The target was pyruvate synthase from an unclassified Caldivirga.

Target sequence: MEKLNRVDVTFYGRGGQGAVTAAQVLAEAAIHSGLFASAFPEYGAERRGAPVRAYVRIANQYLGIREPIEKPDISVVFDTRLVEIFNIINITNPNGVIVINSGEDYARQLMSRFKGKVVYVDAYGISMKYLGRAIVNTPMLGALLRVINMVNIEVVKDLIKSTFRGRVGQLNADAIDEAYKAARVIP

Starting nanobody, numbered sequentially along the chain: QVQLQESGGGLVQAGDSLRLSCAASGRTSIIQLMGWFRQAPGKEREFVAASSTKTYYADSVKGRFTISRNNAKNTVYLQMNSLKPEDTAVYYCVAARFVFEDLITIEEGYSYWGQGTQVTVSS

Backbone model:
């Protein structure tokens, strides 16, 4: 390969919110697309309710790295309160992206403090509409796909559907599509 | 792409123990969650237990049943102690590619199912 193409992604959630599962789906989607990827949780991620990180590395060549990501290119934030808890503005690559479950007002406040791009989506609203669930990991994947060119949304949808029986798989795929369309990129 | 094979069912007396096994074959590297559902005659299927990085149990079996995994053999076990006539059912091994914790107890959360093994507990 003439040019290294890589992205480091960190998911931020609370225990039980599905951040680790979202990371695993993203990594597997990348692998299914012929890329190299790994996903792993921060140690102690199993504590329920506690702030948790899950790390994903994706590249067009094997990197052999399985360490915490100190300066992610993309930070995916399931809850706005995690921004301060994990110091996300300062640790996210200033040329990078924060993808956040929030409304416009919070996202614009965040953009005034962060040099890179902000992607926001009402992931709770979408999850309740399509899935009847408060867990936002599926729509947050949809919003993330607005800014990861290396990973195909159809592959992500197929992987999600592959875990379920009946209409639950299609409802999750629909939630991904809705979040992808509804997400807003600022500036 | 994933096949599940149960074994270890049979007829026992109330108070006895049984150990069920389920071996996975095929593309087993994609499996994050394995577990058990059961269906008593004339009843709906119900969740029994599941194992990933954590273990999960239905309230009706908690303290009596223990789920465990041998990842090297891609096998999950259900140790059933203090069996009661109401435990009589066909026991199905189940598996899922990803863990969705709010769907652990729901059939739709599992895309892979075994053919079932009969457990009968007589009085």
């Amino acid at each position: 390969m003439e040019k290294l193409n890589r992205v480091d992604v960190t998911f931020y959630g609370r225990g039980g919110q599905g951040a680790v599962t979202a990371a695993q789906v993203l990594a597997e989607a990348a692998i299914h697309s012929g890329l190299f990827a790994s996903a792993f949780p921060e140690y102690g991620a199993e504590r329920r309710g506690a702030p948790v990180r899950a790390y994903v590395r994706i590249a067009n060549q094997y990197l052999g790295i399985r360490e915490p990501i100190e300066k992610p290119d993309i930070s995916v934030v399931f809850d706005t309160r995690l921004v301060e808890i994990f110091n996300i503005i300062n640790i996210t690559n200033p040329n990078g992206v924060i993808v956040i479950n929030s409304g416009e007002d919070y996202a614009r406040q965040l953009m005034s403090r962060f040099k890179g791009k902000v992607v926001y989506v009402d992931a709770y609203g979408i999850s309740m509409k399509y899935l009847g669930r408060a867990i936002v990991n599926t729509p947050m994947l949809g919003a993330l796909l607005r800014v990861i060119n290396m990973v195909n949304i159809e592959v992500v949808k197929d992987l999600i559907k592959s875990t379920f029986r009946g209409r639950v798989g299609q409802l999750n795929a629909d939630a991904i599509d809705e979040a992808y369309k509804a997400a807003r990129v600022i500036p | 792409q994933v096949q599940l094979q149960e074994s270890g069912g049979g007829l026992v007396q109330a108070g006895d123990s049984l150990r069920l096994s389920c071996a996975a074959s095929g593309r087993t590297s994609i499996i994050q969650l394995m577990g058990w559902f059961r269906q008593a005659p004339g009843k709906e299927r119900e969740f029994v237990a599941a194992s990933s990085t954590k273990t999960y149990y239905a309230d009706s079996v908690k303290g009596r049943f223990t789920i465990s995994r041998n990842n090297a053999k891609n096998t999950v076990y259900l140790q059933m102690n203090s069996l009661k006539p109401e435990d009589t059912a066909v026991y199905y091994c189940v598996a899922a590619r990803f863990v969705f914790e709010d769907l652990i107890t729901i059939e739709e959360g599992y895309s892979y199912w075994g053919q079932g093994t009969q457990v009968t507990v007589s009085s």

No experiments were used; all structures and binding effects are computational predictions.

## Variant 1: F100->P

In simulations of the complex, the F100->P variant bound far less favorably than the starting design. F100, in the binder's CDR3 loop, had rested against target residues T21, T163 and F164, and with proline the binder could not be placed reliably. Proline removes the aromatic ring and constrains the backbone, and either change could have been responsible. The edit was discarded.

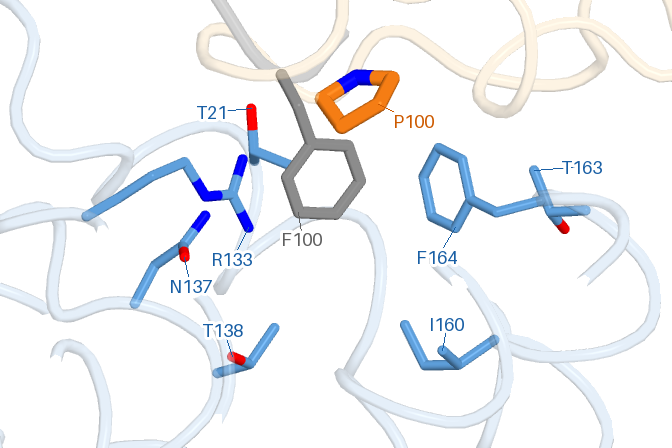
F100->P near target T21, T163 and F164, with the old side chain gray, the new one orange and target residues blue. In every panel, a dashed line is a polar contact in that particular model; the text follows the consensus of the predictions, so the two can differ.

## Variant 2: D102->F and Y110->G

Together, D102->F and Y110->G produced much weaker predicted binding. Binder D102 had lain against target R133 and I135, forming a salt bridge with R133, while binder Y110 had only grazed target T163 and R165. No dependable complex emerged. The variant gave up both a charge and a large side chain in CDR3, with effects that could not be separated, and neither edit was kept.

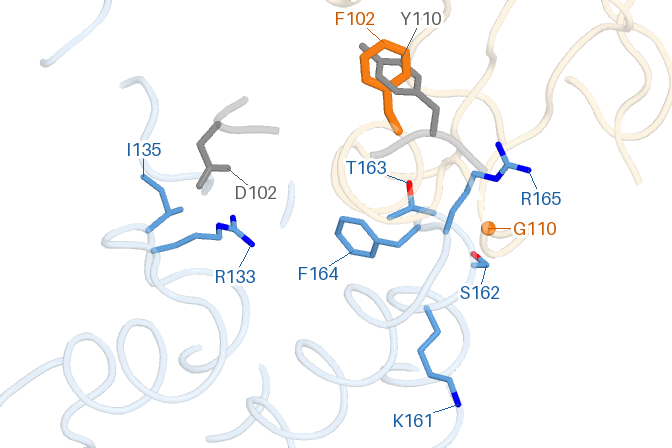
D102->F and Y110->G laid onto the earlier design's pose, with target R133, I135, T163 and R165.

## Variant 3: D102->L and G109->Y

The modelled complex with D102->L and G109->Y held together far less tightly than that of the starting design, which remained the best so far. Leucine resembles aspartate in size but cannot pair with the charge of target R133. Binder G109 had brushed target T163 and F164, where a tyrosine might have lacked room. With the variant's position uncertain, both explanations stayed open.

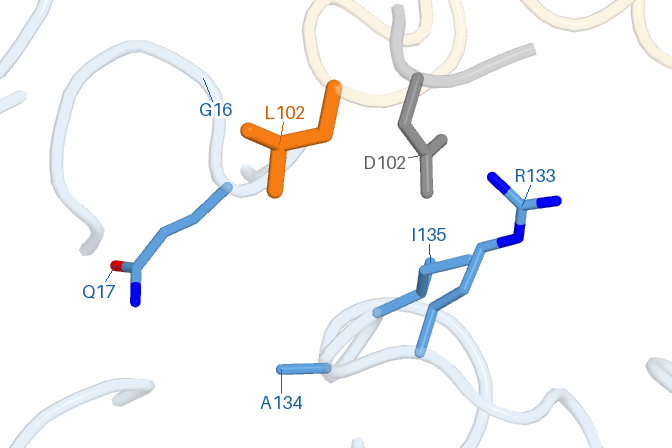
D102->L beside target R133, A134 and I135.

## Variant 4: I30->R

In simulations, the I30->R variant bound about as favorably as the best design so far. I30, in the binder's CDR1, had made no lasting contact, and arginine reached target E28 only marginally. The opposite charges were compatible, but so peripheral an encounter apparently added little, and I30 was retained.

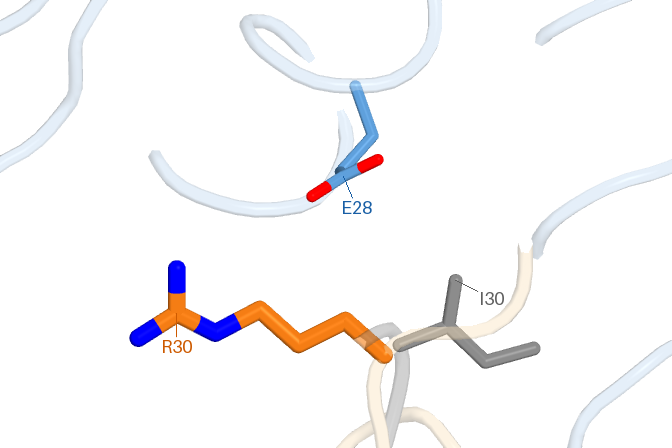
I30->R with target E28.

## Variant 5: F98->I and L103->Y

What F98->I and L103->Y produced was essentially unaltered predicted binding. Binder F98 had covered target Q24, V25, E28 and L159 and made a backbone hydrogen bond to target T163; isoleucine kept only the contacts with V25 and L159. Binder L103 had leaned on target F164, whereas tyrosine also reached I135 and V168 and hydrogen-bonded to N172.

Elsewhere, binder F100 gained contact with target I160, while binder S111 lost its packing and backbone hydrogen bond with target T163. Gains and losses plausibly cancelled, and the pair was not adopted.

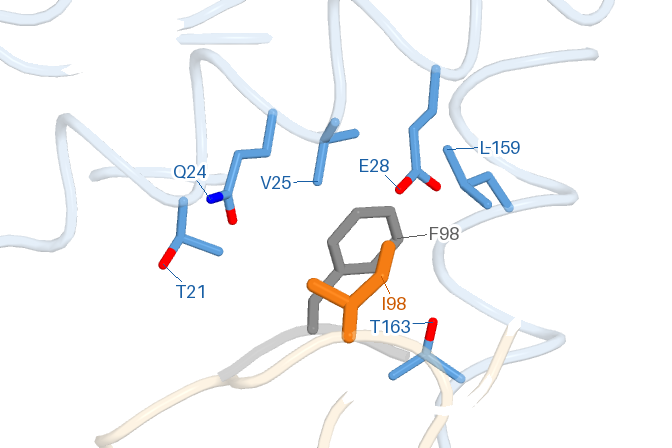
F98->I among target Q24, V25, E28 and L159.

## Variant 6: F98->L and L103->W

The complex with F98->L and L103->W was predicted to be less tight than that of the best design so far. Leucine at binder position 98 merely skimmed target T21, Q24, V25 and T163, although tryptophan at 103 spread across target I135, F164 and V168. Binder F100 gained target I160, but binder S111 no longer pressed against target T163, and binder E101 came near the like charge of target E46. The added packing apparently failed to repay these costs, and both edits were dropped.

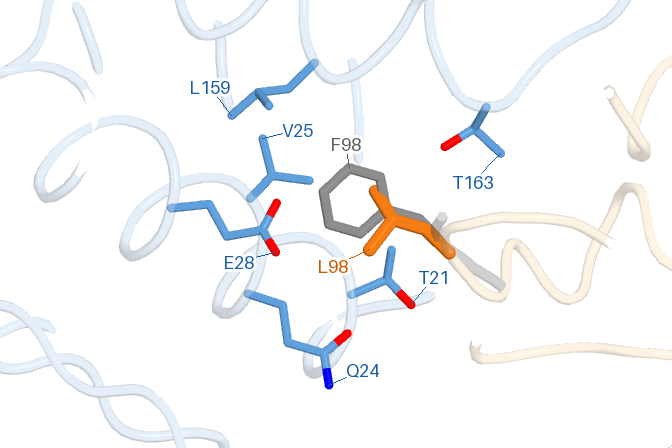
F98->L with target T21, Q24, V25 and T163.

## Variant 7: F98->G

Simulated with the target, the F98->G variant bound far less favorably than the best design so far. Glycine removed the whole ring that had lain across the helical target residues Q24, V25, E28 and L159, and no reliable binding mode remained. This single edit suggested that the position needed bulk, although a more flexible loop may also have contributed. F98 stayed.

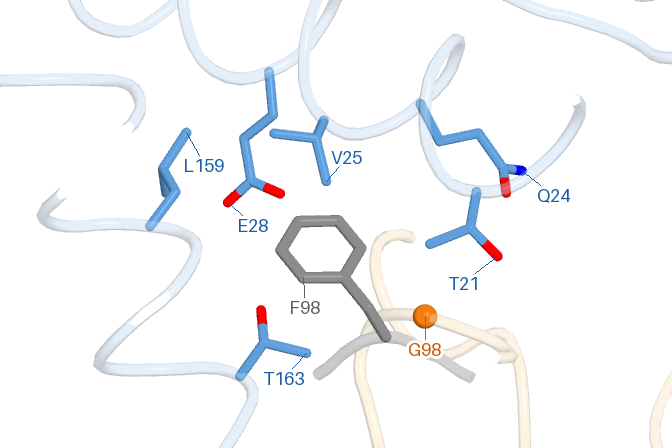
F98->G facing target Q24, V25, E28 and L159.

## Variant 8: R97->E and S111->G

The combination of R97->E and S111->G gave much weaker computed binding. Binder R97 had formed a salt bridge with target E28, and binder S111 a hydrogen bond to the backbone of target S162; both had also packed and hydrogen-bonded with target T163. The variant had no well-defined placement. Glutamate would be expected to repel target E28, but its effect was not isolated from that of glycine. Neither edit was carried forward.

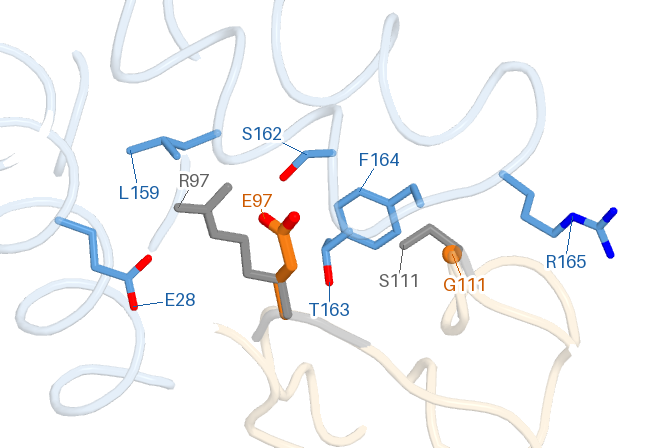
R97->E and S111->G laid onto the earlier design's pose, with target E28, S162 and T163.

## Variant 9: D102->S

With D102->S, the modelled complex was far less tight than with the best design so far. Serine is small and polar, but lacks the carboxylate that had paired with target R133 next to I135, and the binder's position became uncertain. Because this edit came alone, it implied that polarity was not enough to replace the charge or shape of aspartate. It was rejected.

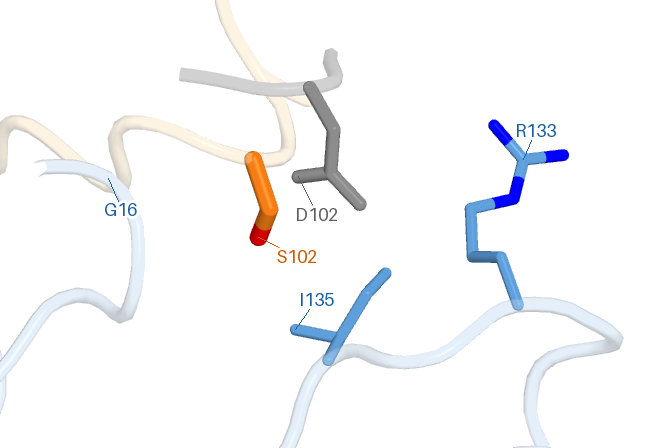
D102->S near target G16, R133 and I135.

## Variant 10: T53->K and D102->G

In simulations, the variant carrying T53->K and D102->G bound much less favorably than the best design so far. T53, in the binder's CDR2, had been in faint contact with target E46, which a lysine might in principle attract. No trustworthy complex was obtained, however. Given the result with serine, removing binder D102 from beside target R133 and I135 was the likelier cause. Both edits were set aside.

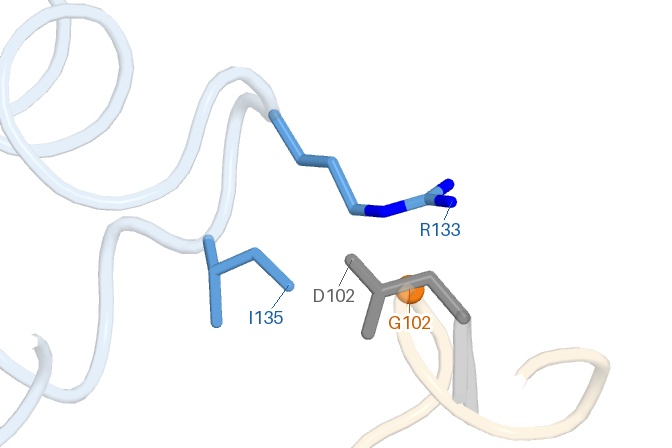
D102->G with target R133 and I135.

## Variant 11: S111->N

What S111->N produced was far weaker predicted binding. Binder S111 had sat close against target T163, joined to it backbone to backbone, and had hydrogen-bonded to the backbone of target S162. The variant could not be positioned with confidence and was not kept. Asparagine can also form hydrogen bonds, so its greater size was a plausible obstacle where the chains ran so close.

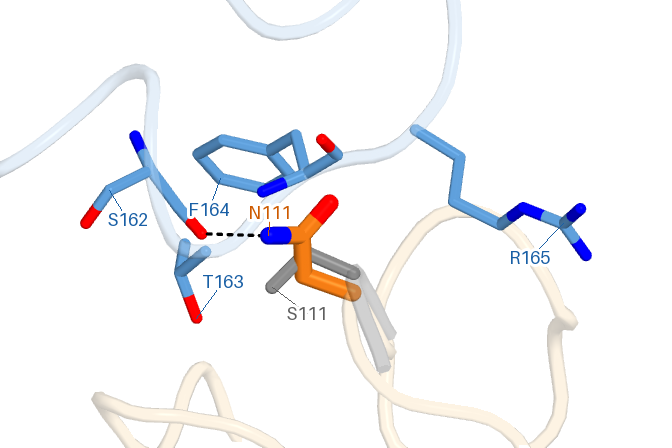
S111->N alongside target S162 and T163.

## Variant 12: S111->A

The complex between the target and the S111->A variant was predicted to be tighter than that of the best design so far. Alanine gave up the hydrogen bond to target S162 but preserved the packing and backbone pairing with target T163. The hydroxyl thus seemed dispensable, perhaps because its bond did not repay the cost of shedding water. This variant became the best design so far.

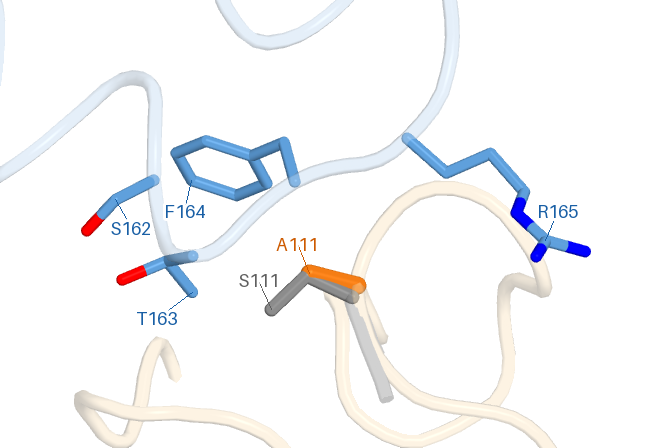
S111->A alongside target S162, T163 and F164.

## Variant 13: A96->G

In simulations, adding A96->G to the S111->A design made binding less favorable. Binder A96 had touched target T163 only lightly, and glycine made no persistent contact. Binder A111 lost its backbone hydrogen bond with T163, although binder E101 gained a salt bridge with target R48. The methyl group may have helped to hold the base of CDR3 in register, and A96 was retained.

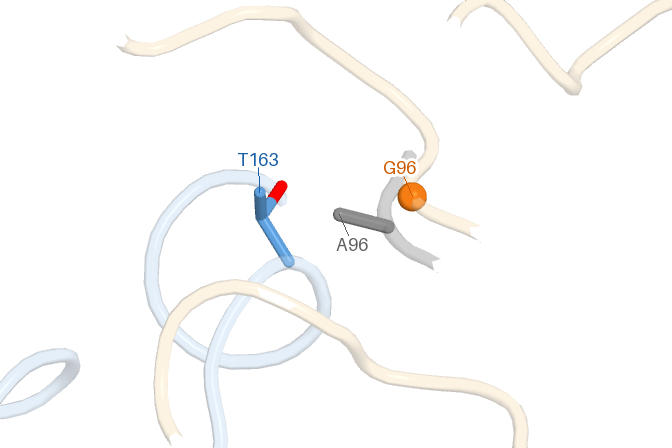
A96->G near target T163.

## Variant 14: I106->D

The I106->D edit left predicted binding about the same. Binder I106 had made no stable contact, whereas aspartate formed a salt bridge with target R133. Such pairs often yield little because both charges are already well solvated, which may explain why the new contact brought no clear gain. The edit was not adopted.

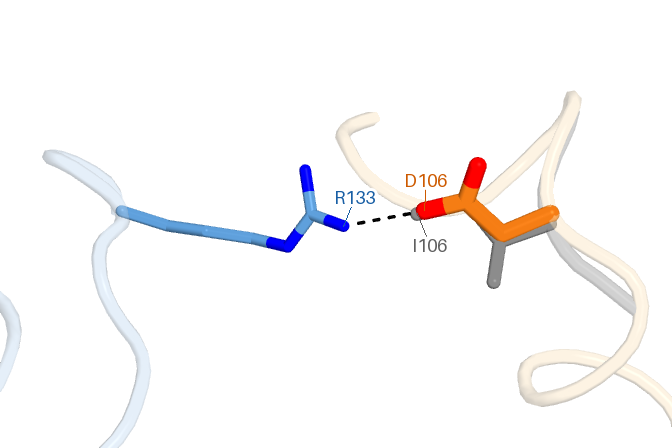
I106->D with target R133.

## Variant 15: R97->T and F98->R

The computed complex with R97->T and F98->R was far less tight than that of the best design so far. Threonine could not maintain the salt bridge from binder R97 to target E28, and arginine brought a charge to where binder F98 had met the nonpolar target residues V25 and L159. No convincing arrangement was found. Either edit could have caused the loss, and both were discarded.

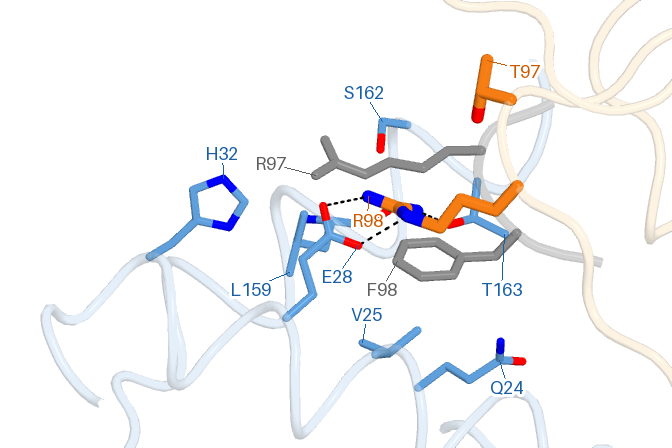
R97->T and F98->R with target V25, E28, H32 and L159.

## Variant 16: F98->N and D102->W

In the simulated complex, the variant with F98->N and D102->W bound far less favorably than the best design so far. A small polar amide replaced the binder's ring over target V25 and L159, and a bulky indole replaced its carboxylate beside target R133. The binding mode was unresolved, as it had been after single edits at either position, and the S111->A design stood.

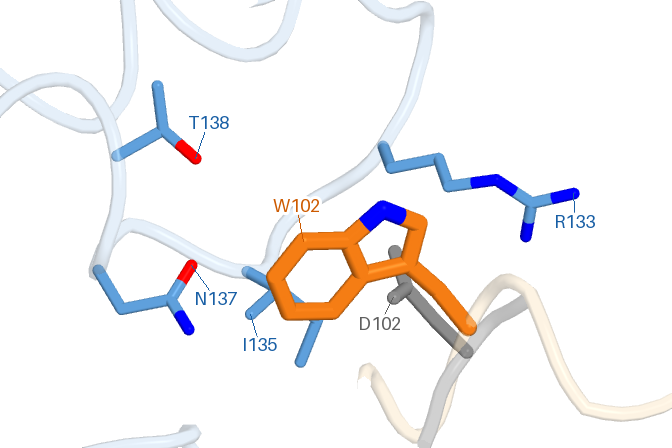
D102->W laid onto the earlier design's pose, with target R133, I135, N137 and T138.

## Variant 17: F98->Y and L103->Y

Together, F98->Y and L103->Y produced tighter predicted binding. Binder Y98 kept the contacts of phenylalanine, added packing against target T21 and T163, and hydrogen-bonded to target E28. Binder L103, which in the S111->A design had met target R133 and F164, gave way to a ring spanning I135, F164 and V168. Binder R97 regained its packing and backbone hydrogen bond with target T163, and binder F100 reached target T138.

Binder D102 lost its salt bridge to target R133, so that bond alone did not explain the position's sensitivity. The contrast with variant 5 hinted that an aromatic ring at 98 mattered, but the backgrounds differed and neither tyrosine was tested alone. Both were carried forward with A111.

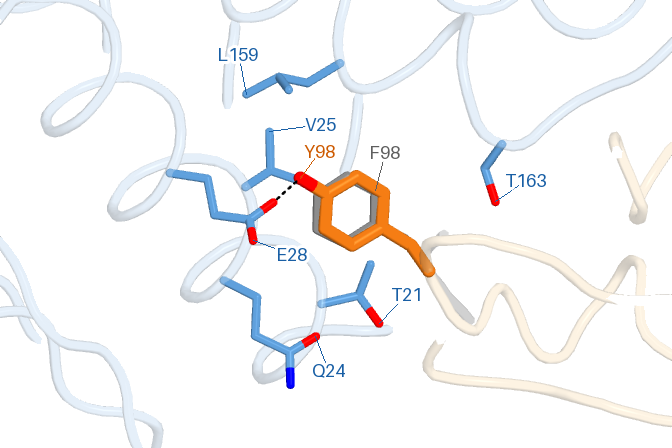
F98->Y among target T21, Q24, V25, E28, L159 and T163.

## Variant 18: R97->S and Y103->K

The modelled complex with R97->S and Y103->K was much less tight than that of the best design so far. Serine removed the binder's charge opposite target E28, while lysine placed a charge where the binder's ring had covered the hydrophobic target residues I135, F164 and V168. The binder could no longer be located reliably. Both edits were plausible causes, and neither was kept.

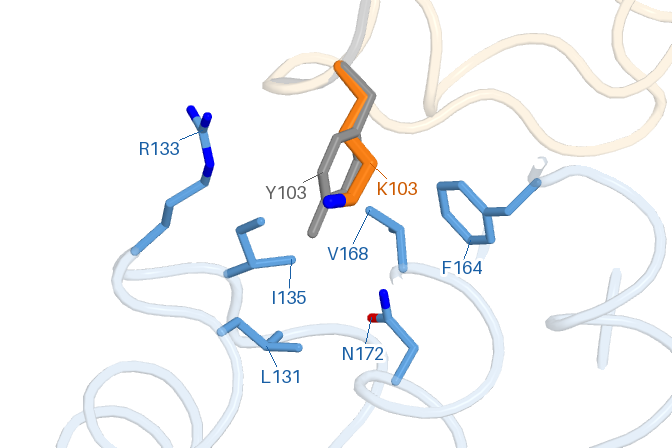
Y103->K laid onto the earlier design's pose, with target I135, F164 and V168.

## The final design and the target's preferences

The best design overall was variant 17, which carried F98->Y, L103->Y and S111->A and was predicted to bind far better than the start, with a confidently modelled interface.

Final sequence: QVQLQESGGGLVQAGDSLRLSCAASGRTSIIQLMGWFRQAPGKEREFVAASSTKTYYADSVKGRFTISRNNAKNTVYLQMNSLKPEDTAVYYCVAARYVFEDYITIEEGYAYWGQGTQVTVSS

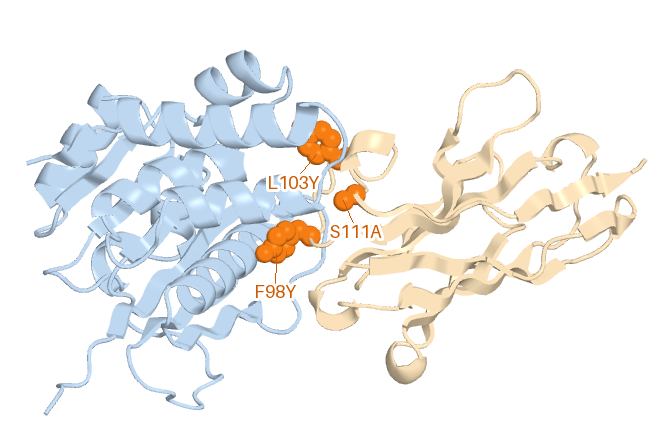
The whole final complex, with the target pale blue, the binder pale orange and the side chains that differ from the start as orange spheres.

The predictions favored an interface carried by CDR3, with aromatic side chains on the target's nonpolar surfaces. Binder Y98 lay across target V25 and L159 while bonding to E28, binder F100 met target T21, T138, T163 and F164, and binder Y103 covered target I135, F164 and V168. Backbone hydrogen bonds tied binder R97, Y98 and A111 to target T163, binder V99 to target T21, and binder E108 to target R165. Near target T163, alanine was preferred to serine or asparagine at binder position 111, and to glycine at 96.

The predictions also favored keeping binder R97 opposite target E28, although it was only edited in pairs, and aspartate at binder position 102, although its final contact with target I135 did not explain why. New charges at the peripheral binder positions 30 and 106 offered no clear benefit. The changes to avoid, on this computed evidence, were stripping the ring from 98 or 100, replacing D102, enlarging 111 and, less certainly, removing the positive charge at 97 or placing a charge against the target's hydrophobic patches.